User: The target is ribosome-recycling factor from Orientia: MNHEELINSLTKKMNGALQVLDADLKGLRVGQASAYFLDPVQVEAYNSKVPILQVATISVSDTKTILVQVWDKSLVKAVKKAIMEANLGVSIISDDNQIIRLQLPIPSEERRKELVKIAHKYQEKSKIIVRNIRRDGIELIKQMEQNTECSKDEAHIYSKEIQELTDKYCDKIDKIIKLKEQDIINL

The starting binder is a nanobody: EVQLLESGGGEVQPGGSLRLSCAASGFTISDYDTSWYRQAPGKQREWVSEISWKGRTFYAESVKGRFTISRDNAKNTLYLQMSSLRAEDTAVYYCAKEDISTSGGIKLHWGQGTLVTVKP

Predicted structure:
Amino acid sequence: MNHEELINSLTKKMNGALQVLDADLKGLRVGQASAYFLDPVQVEAYNSKVPILQVATISVSDTKTILVQVWDKSLVKAVKKAIMEANLGVSIISDDNQIIRLQLPIPSEERRKELVKIAHKYQEKSKIIVRNIRRDGIELIKQMEQNTECSKDEAHIYSKEIQELTDKYCDKIDKIIKLKEQDIINL
Amino acid sequence: EVQLLESGGGEVQPGGSLRLSCAASGFTISDYDTSWYRQAPGKQREWVSEISWKGRTFYAESVKGRFTISRDNAKNTLYLQMSSLRAEDTAVYYCAKEDISTSGGIKLHWGQGTLVTVKP
């Protein structure tokens, strides 16, 4: 693997870290109903815990309303219990047979602080991934130098380039989180 | 509406210099990562340089020491100062704004491009 191939490989891995961060933040919905809002909910069904998507169809009626159509009538109580225990800040506004209507509330100041703390945990997770990618790249450069595949001066230049790539992606992570914090604060 | 308008391209001899400008409207340039790309005839568009929202600058290895990215926040304008130009620098140069979504991916908004020709 030559130097250009190494930098391209590390760049792809760091883009992957941003994709994981985007997926994590999509699970952190703060003011709009989405089909993914209930993804963390686990339902006790048939002597086990299963994701809610394995026992119900989830749809969005409007920006603040989620519909949960439970497939098996006998599981309606278990699904309702699982939703309430997940502490997602939703209210059950209808208790029709097999169809549960959920309303998203306006988040309290305390809920907003909690969401910001979660966003910061995702920020740190992403930076750790980026730093591990940097470490792997630096180790490969040390091996190239030991195998006389590059000079000591070239190894120094390549290591600086990897650090610059790391700084670039950490700045992108900080921007993503800054935008998310602004979205949370402006609820 | 986000708009990026490049200017400053032209013909130059090898070893010459050009300064490209990218006038931005519809957003504040210092709030976003912005970058220069280039596309030579028959080739894929390639990244050249970037300035992060924090003001950190980054360069492709092929242009390090010859190109300088900067911005003027008061004029809402991105610049690329090119020196020691070579024939392989001939391309259409594009300015780009990076759009980052809290629930989506990363997208680039492109300008229309400005042609730089380095005559052999």

Where does it sit?

Expert: All structures and binding changes here are computed predictions, not experimental observations. Numbering is sequential along each chain, without an antibody scheme.

The site is a highly charged helical surface. Binder Asp33, Glu50 and Glu98 form salt bridges with target Lys172, while CDR2 residues Ser52, Trp53, Lys54 and Arg56 surround target Asp171. In CDR3, Ile100 rests against target Ile176.

User: What does R56G/F58M do in the first trial?

Expert: It greatly underperforms the starting design in silico. Originally, CDR2's Arg56 pairs with target Asp171 and touches Asp167, while binder Phe58 lies across target Glu164, Asp167 and Lys168. The variant cannot be placed reliably. Losing the charge, the ring or both may be responsible.

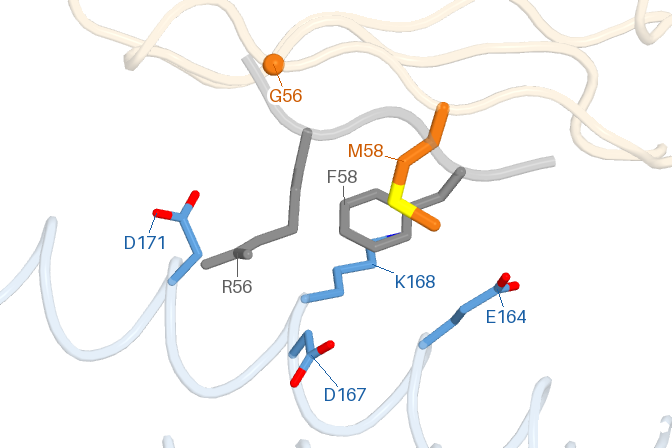
R56G/F58M is shown near target Glu164, Asp167, Lys168 and Asp171, with old side chains gray, new ones orange and target residues blue. Only one of the repeated predictions is pictured each time, with dashes for its possible hydrogen bonds; the text follows the consensus of the predictions, so the two can differ.

User: What about F58Y alone?

Expert: F58Y is predicted to bind more weakly, so the starting design remains the current lead. Tyrosine keeps target Glu164 and Lys168 but loses Asp167, and binder Ser52 and Lys54 stop packing against target Asp171. The added hydroxyl may unsettle CDR2, outweighing a new backbone hydrogen bond from binder Ser103 to target Asp22.

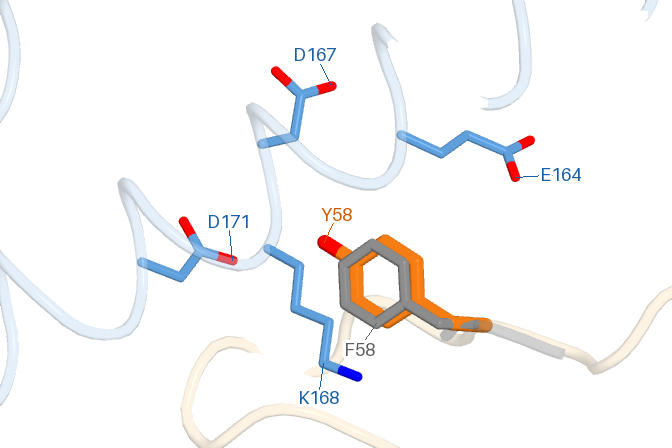
F58Y is shown with target Glu164, Asp167, Lys168 and Asp171.

User: How does E98L/S103G, in CDR3, fare?

Expert: It outperforms the start in silico and becomes the current lead. Binder Leu98 trades a salt bridge with target Lys172 for packing, plausibly along the lysine's hydrocarbon stem. Binder Ser103 only grazes target Lys26, whereas glycine hydrogen-bonds to it through the backbone. The gain comes despite binder Glu50 losing its bridge to target Lys168, and neither mutation can be credited alone.

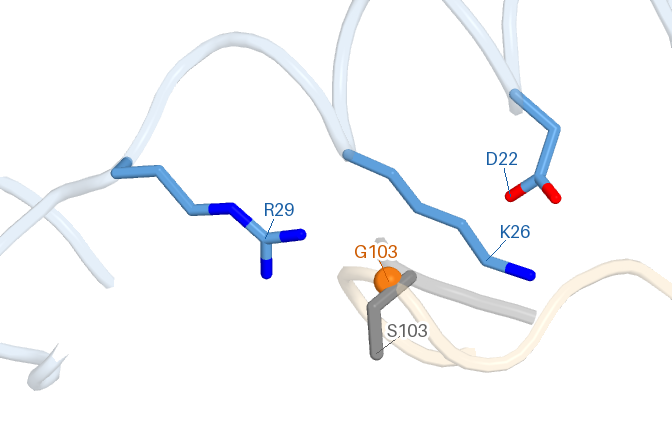
S103G is shown with target Asp22, Lys26 and Arg29.

User: And S52N, in CDR2?

Expert: The model makes it more likely to bind, and it joins the current lead. Asparagine keeps serine's hydrogen bond to target Asp171 without the packing, and binder Phe58 loses contact with target Asp167. These contacts do not explain the improvement.

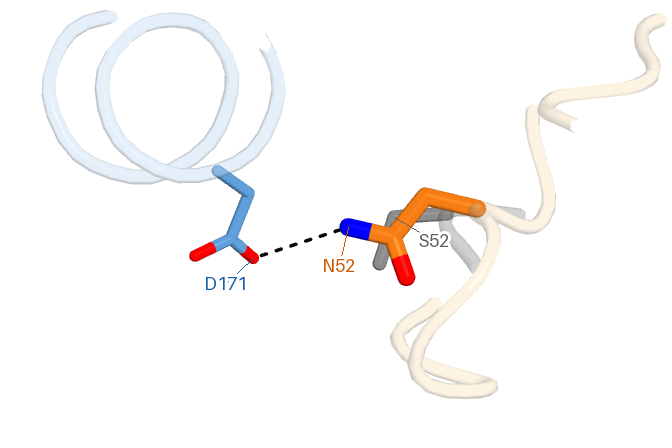
S52N is shown beside target Asp171.

User: What happens with T102P/K107T?

Expert: Predicted binding is tighter, and both CDR3 mutations are carried forward. Binder Thr102 hardly reaches target Lys180, but proline nestles against both Leu179 and Lys180. Binder Ile100 also gains contact with target Lys175. Proline may offer a compact nonpolar surface while stiffening the loop. Binder position 107 has no lasting contact before or after, though an indirect contribution remains possible.

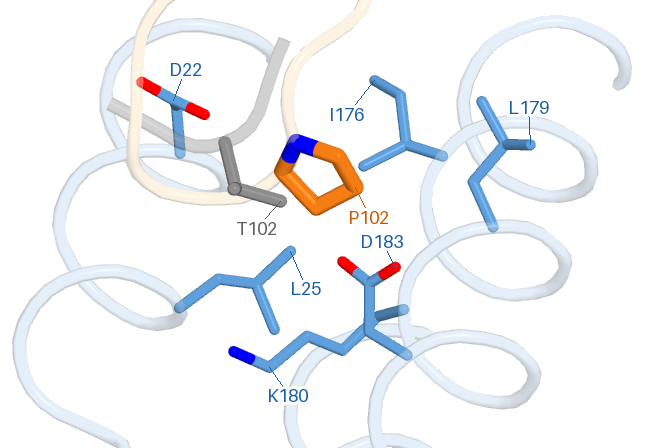
T102P is shown with target residues including Ile176, Leu179 and Lys180.

User: How does N52S/P102Y compare?

Expert: It underperforms the current lead in silico. Binder Ser52 keeps the hydrogen bond to target Asp171, and CDR2 regains some packing. Binder Tyr102 touches target Leu25 and Lys180 and hydrogen-bonds to the target backbone at Ile176 and Lys180, but gives up Leu179. Binder Ile100 and Ile106 lose packing too. Undoing the favorable S52N and disturbing CDR3 could both contribute.

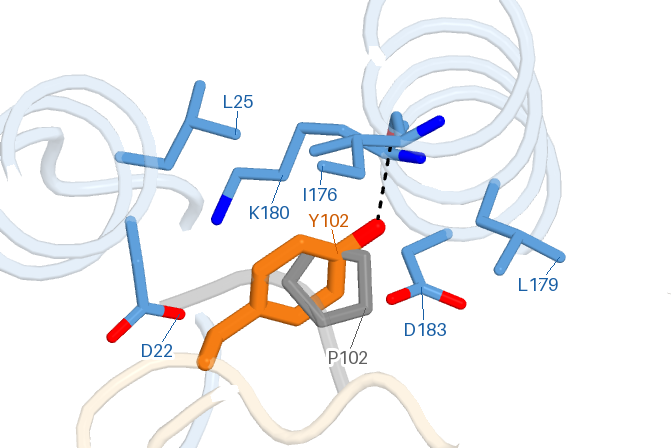
P102Y is shown with target residues including Leu25, Ile176, Leu179 and Lys180.

User: What does G103M/G105H do?

Expert: It is less likely to bind, by the model. In the current lead, both CDR3 glycines now make backbone hydrogen bonds to target Asp22. Their replacements lose these, with methionine just brushing target Lys26 and histidine leaning on it. The binder shifts, gaining some contacts elsewhere but separating its Pro102 from target Leu179. Side chains here may keep the loop from approaching as before.

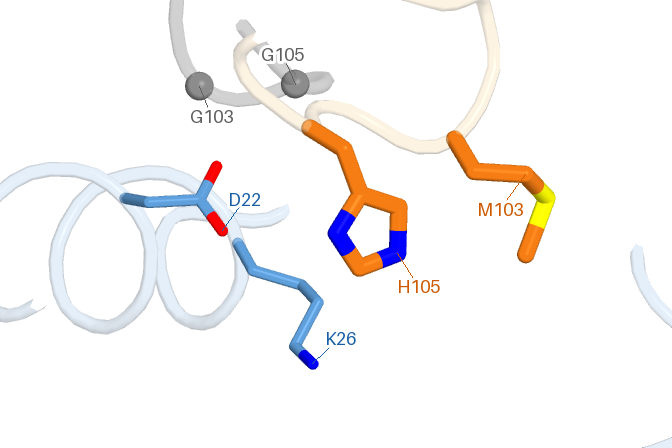
G103M/G105H is shown near target Asp22 and Lys26, with the old binder laid onto the new pose.

User: And L98D/G103V?

Expert: This pair is predicted to bind far more weakly. Binder Asp98 replaces packing on target Lys172 with a salt bridge, while binder Val103 loses the backbone bond to target Asp22. Binder Pro102 and Ile106 also lose packing, although binder Arg56 gains a bridge to target Asp167. Branched valine may distort the loop, and charge pairing may not repay leucine's lost contact.

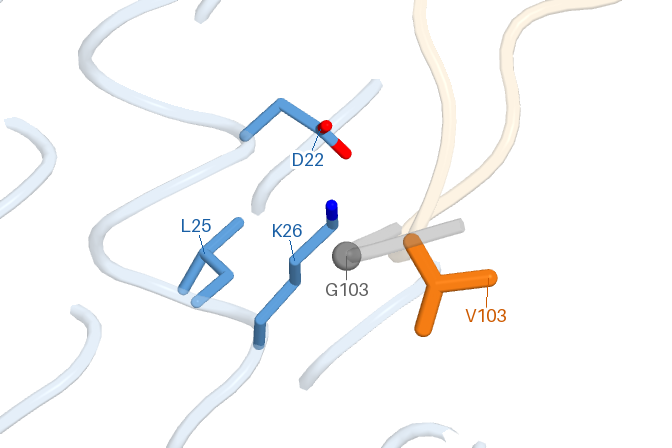
G103V is shown with target Asp22, Leu25 and Lys26.

User: What comes of K54Y/F58W, in CDR2?

Expert: It underperforms by a wide margin in silico. In the current lead, binder Lys54 forms a salt bridge with target Asp171, and binder Phe58 rests on target Lys168. No dependable arrangement emerges for the variant, so the lost charge and bulkier rings are only possible causes.

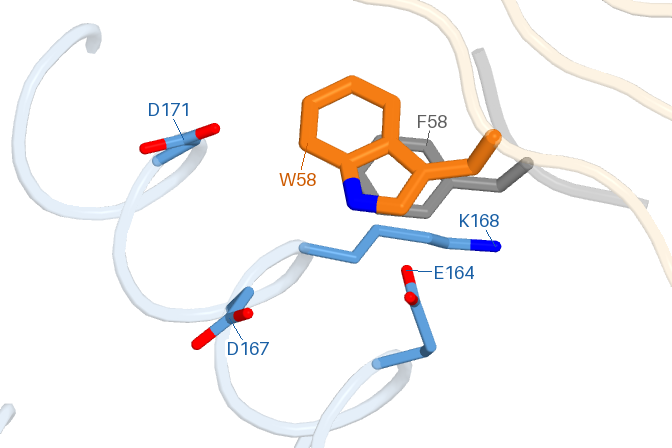
F58W is shown with target Glu164, Asp167, Lys168 and Asp171.

User: How about R56L/G105D?

Expert: By the model, it is much less likely to bind, and its position on the target is uncertain. Leucine cannot keep binder Arg56's salt bridge to target Asp171. Aspartate replaces a glycine whose backbone bonds to target Asp22, which could bring two negative charges together.

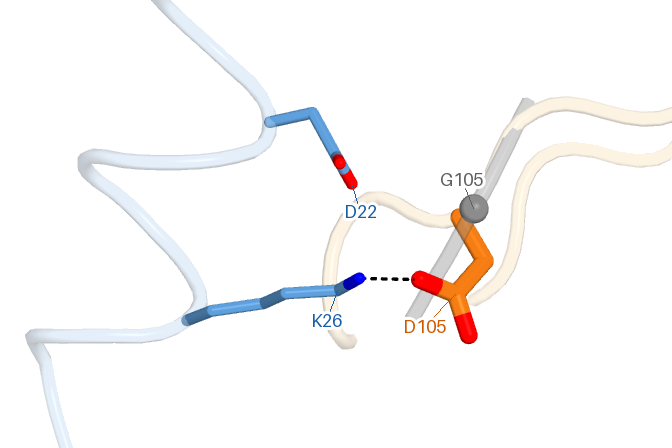
G105D is shown with target Asp22 and Lys26.

User: What does the E50V/L98Y trial show?

Expert: Computed binding is far weaker. Both binder positions meet target Lys172 in the current lead, Glu50 through a salt bridge and Leu98 through packing. The variant's contacts cannot be assigned, but removing an acid and adding a large ring may spoil the fit around that lysine.

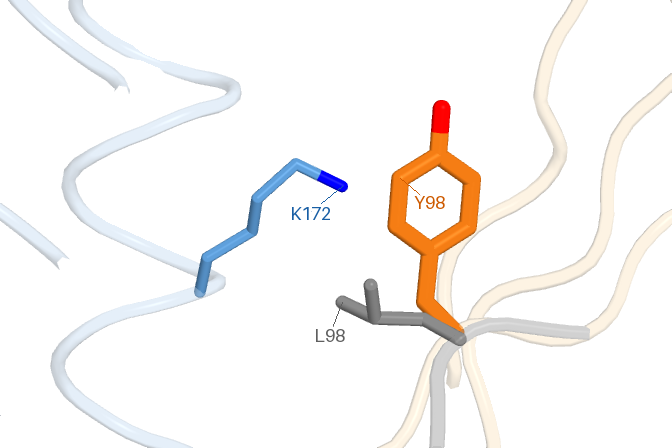
L98Y is shown near target Lys172, with the variant laid onto the earlier design's pose.

User: And D33Y/G103F?

Expert: It heavily underperforms in silico, with no trustworthy placement. CDR1 gives up the charge that pairs Asp33 with target Lys172, and CDR3 gives up a glycine that bonds to target Asp22. Either loss, or crowding by the rings, could matter.

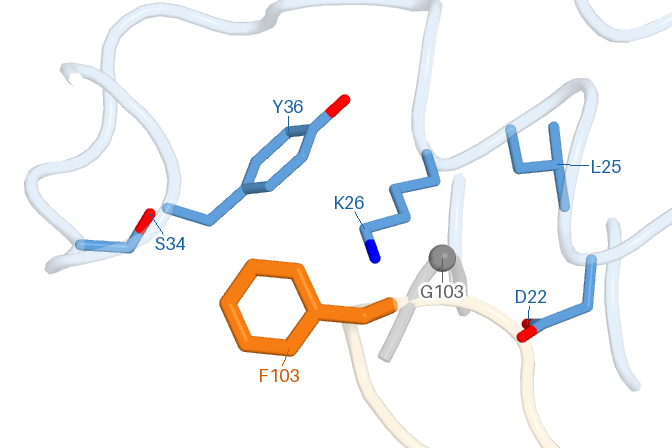
G103F is shown near target residues including Asp22, Leu25 and Lys26, with the variant laid onto the earlier design's pose.

User: What is the result of W53Y/P102Y?

Expert: It is expected to bind much more weakly. Like tryptophan, binder Tyr53 hydrogen-bonds to the backbone of target Asp171 and touches Lys175, but its other packing moves from target Asp174 to Asp171. Binder Tyr102 keeps target Lys180 and exchanges Leu179 for Asp183. Losing that nonpolar contact may hurt, though this trial does not separate the mutations.

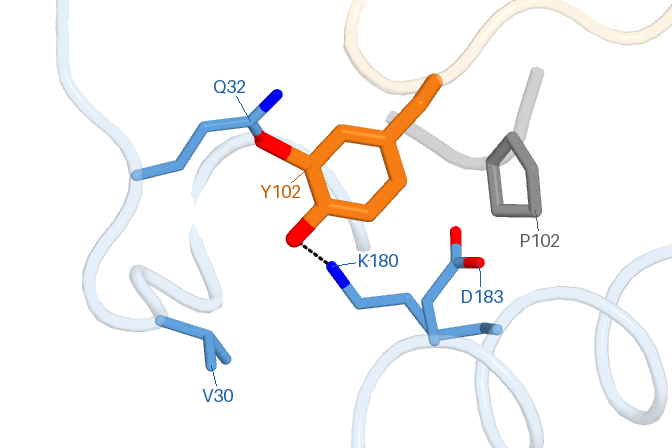
P102Y is shown near target Val30, Gln32, Lys180 and Asp183, with the old binder laid onto the new pose.

User: What about P102M alone?

Expert: The model rates it far less likely to bind. Methionine contacts target Gln32 and Asp183 instead of Leu179 and Lys180. Binder Leu98 loses target Lys172, and binder Gly103 and Gly105 lose their bonds to target Asp22. This suggests that proline helps organize much of CDR3 in a way flexible methionine cannot.

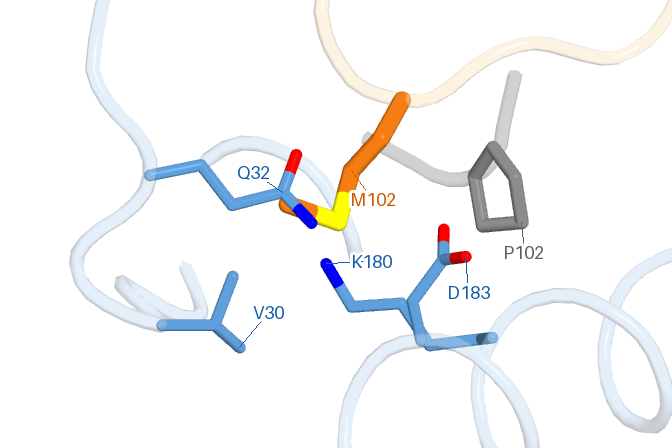
P102M is shown near target Val30, Gln32, Lys180 and Asp183, with the old binder laid onto the new pose.

User: How does G105T fare?

Expert: Its predicted binding is much weaker. Threonine lies against target Lys26 and loses glycine's backbone bond to target Asp22, which binder Ile106 picks up. Binder Trp53, Ile100 and Pro102 lose packing on target Asp174, Lys175 and Leu179, respectively. Even a modest side chain here seems to disturb the wider interface.

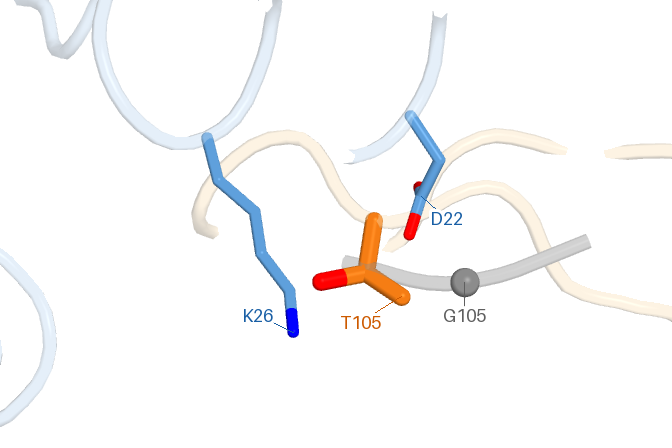
G105T is shown with target Asp22 and Lys26.

User: Which design is best overall?

Expert: The one carrying S52N/E98L/T102P/S103G/K107T, which far outperforms the start in silico and has a confidently modelled interface. Its sequence is: EVQLLESGGGEVQPGGSLRLSCAASGFTISDYDTSWYRQAPGKQREWVSEINWKGRTFYAESVKGRFTISRDNAKNTLYLQMSSLRAEDTAVYYCAKLDISPGGGITLHWGQGTLVTVKP

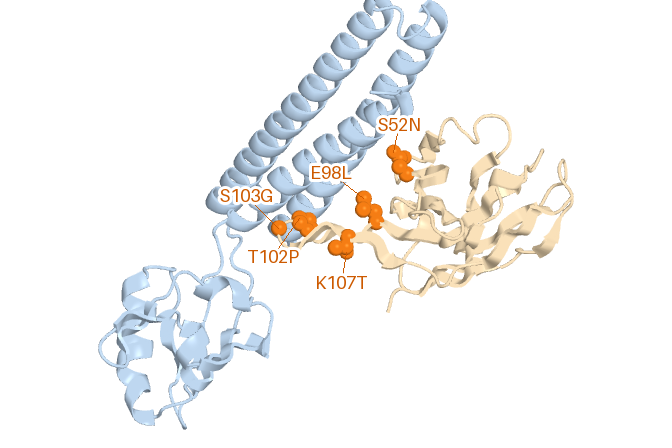
The final complex is shown with the target pale blue, the binder pale orange and side chains that differ from the start as orange spheres.

User: What does this target want from a binder?

Expert: The predictions favor complementary charges beside a closely fitted CDR3. Acidic binder Asp33 and Glu50 meet target Lys172, with nonpolar binder Leu98 alongside. Basic binder Lys54 and Arg56, together with the amide of Asn52, meet target Asp171. Binder Trp53 and Phe58 supply aromatic packing, with phenylalanine preferred over tyrosine at 58.

In CDR3, the model favors Pro102 against target Leu179 and Lys180, nonpolar binder Ile100 and Ile106 against target Ile176, and glycines at 103 and 105 whose backbones reach target Asp22.

Single mutations argue most directly against replacing binder Pro102 with a long, flexible residue or giving Gly105 a side chain. Paired mutations also suggest avoiding bulk at 103 and keeping the charges at 33, 50, 54 and 56. New polar contacts are not enough in these predictions when the loop's packing is lost.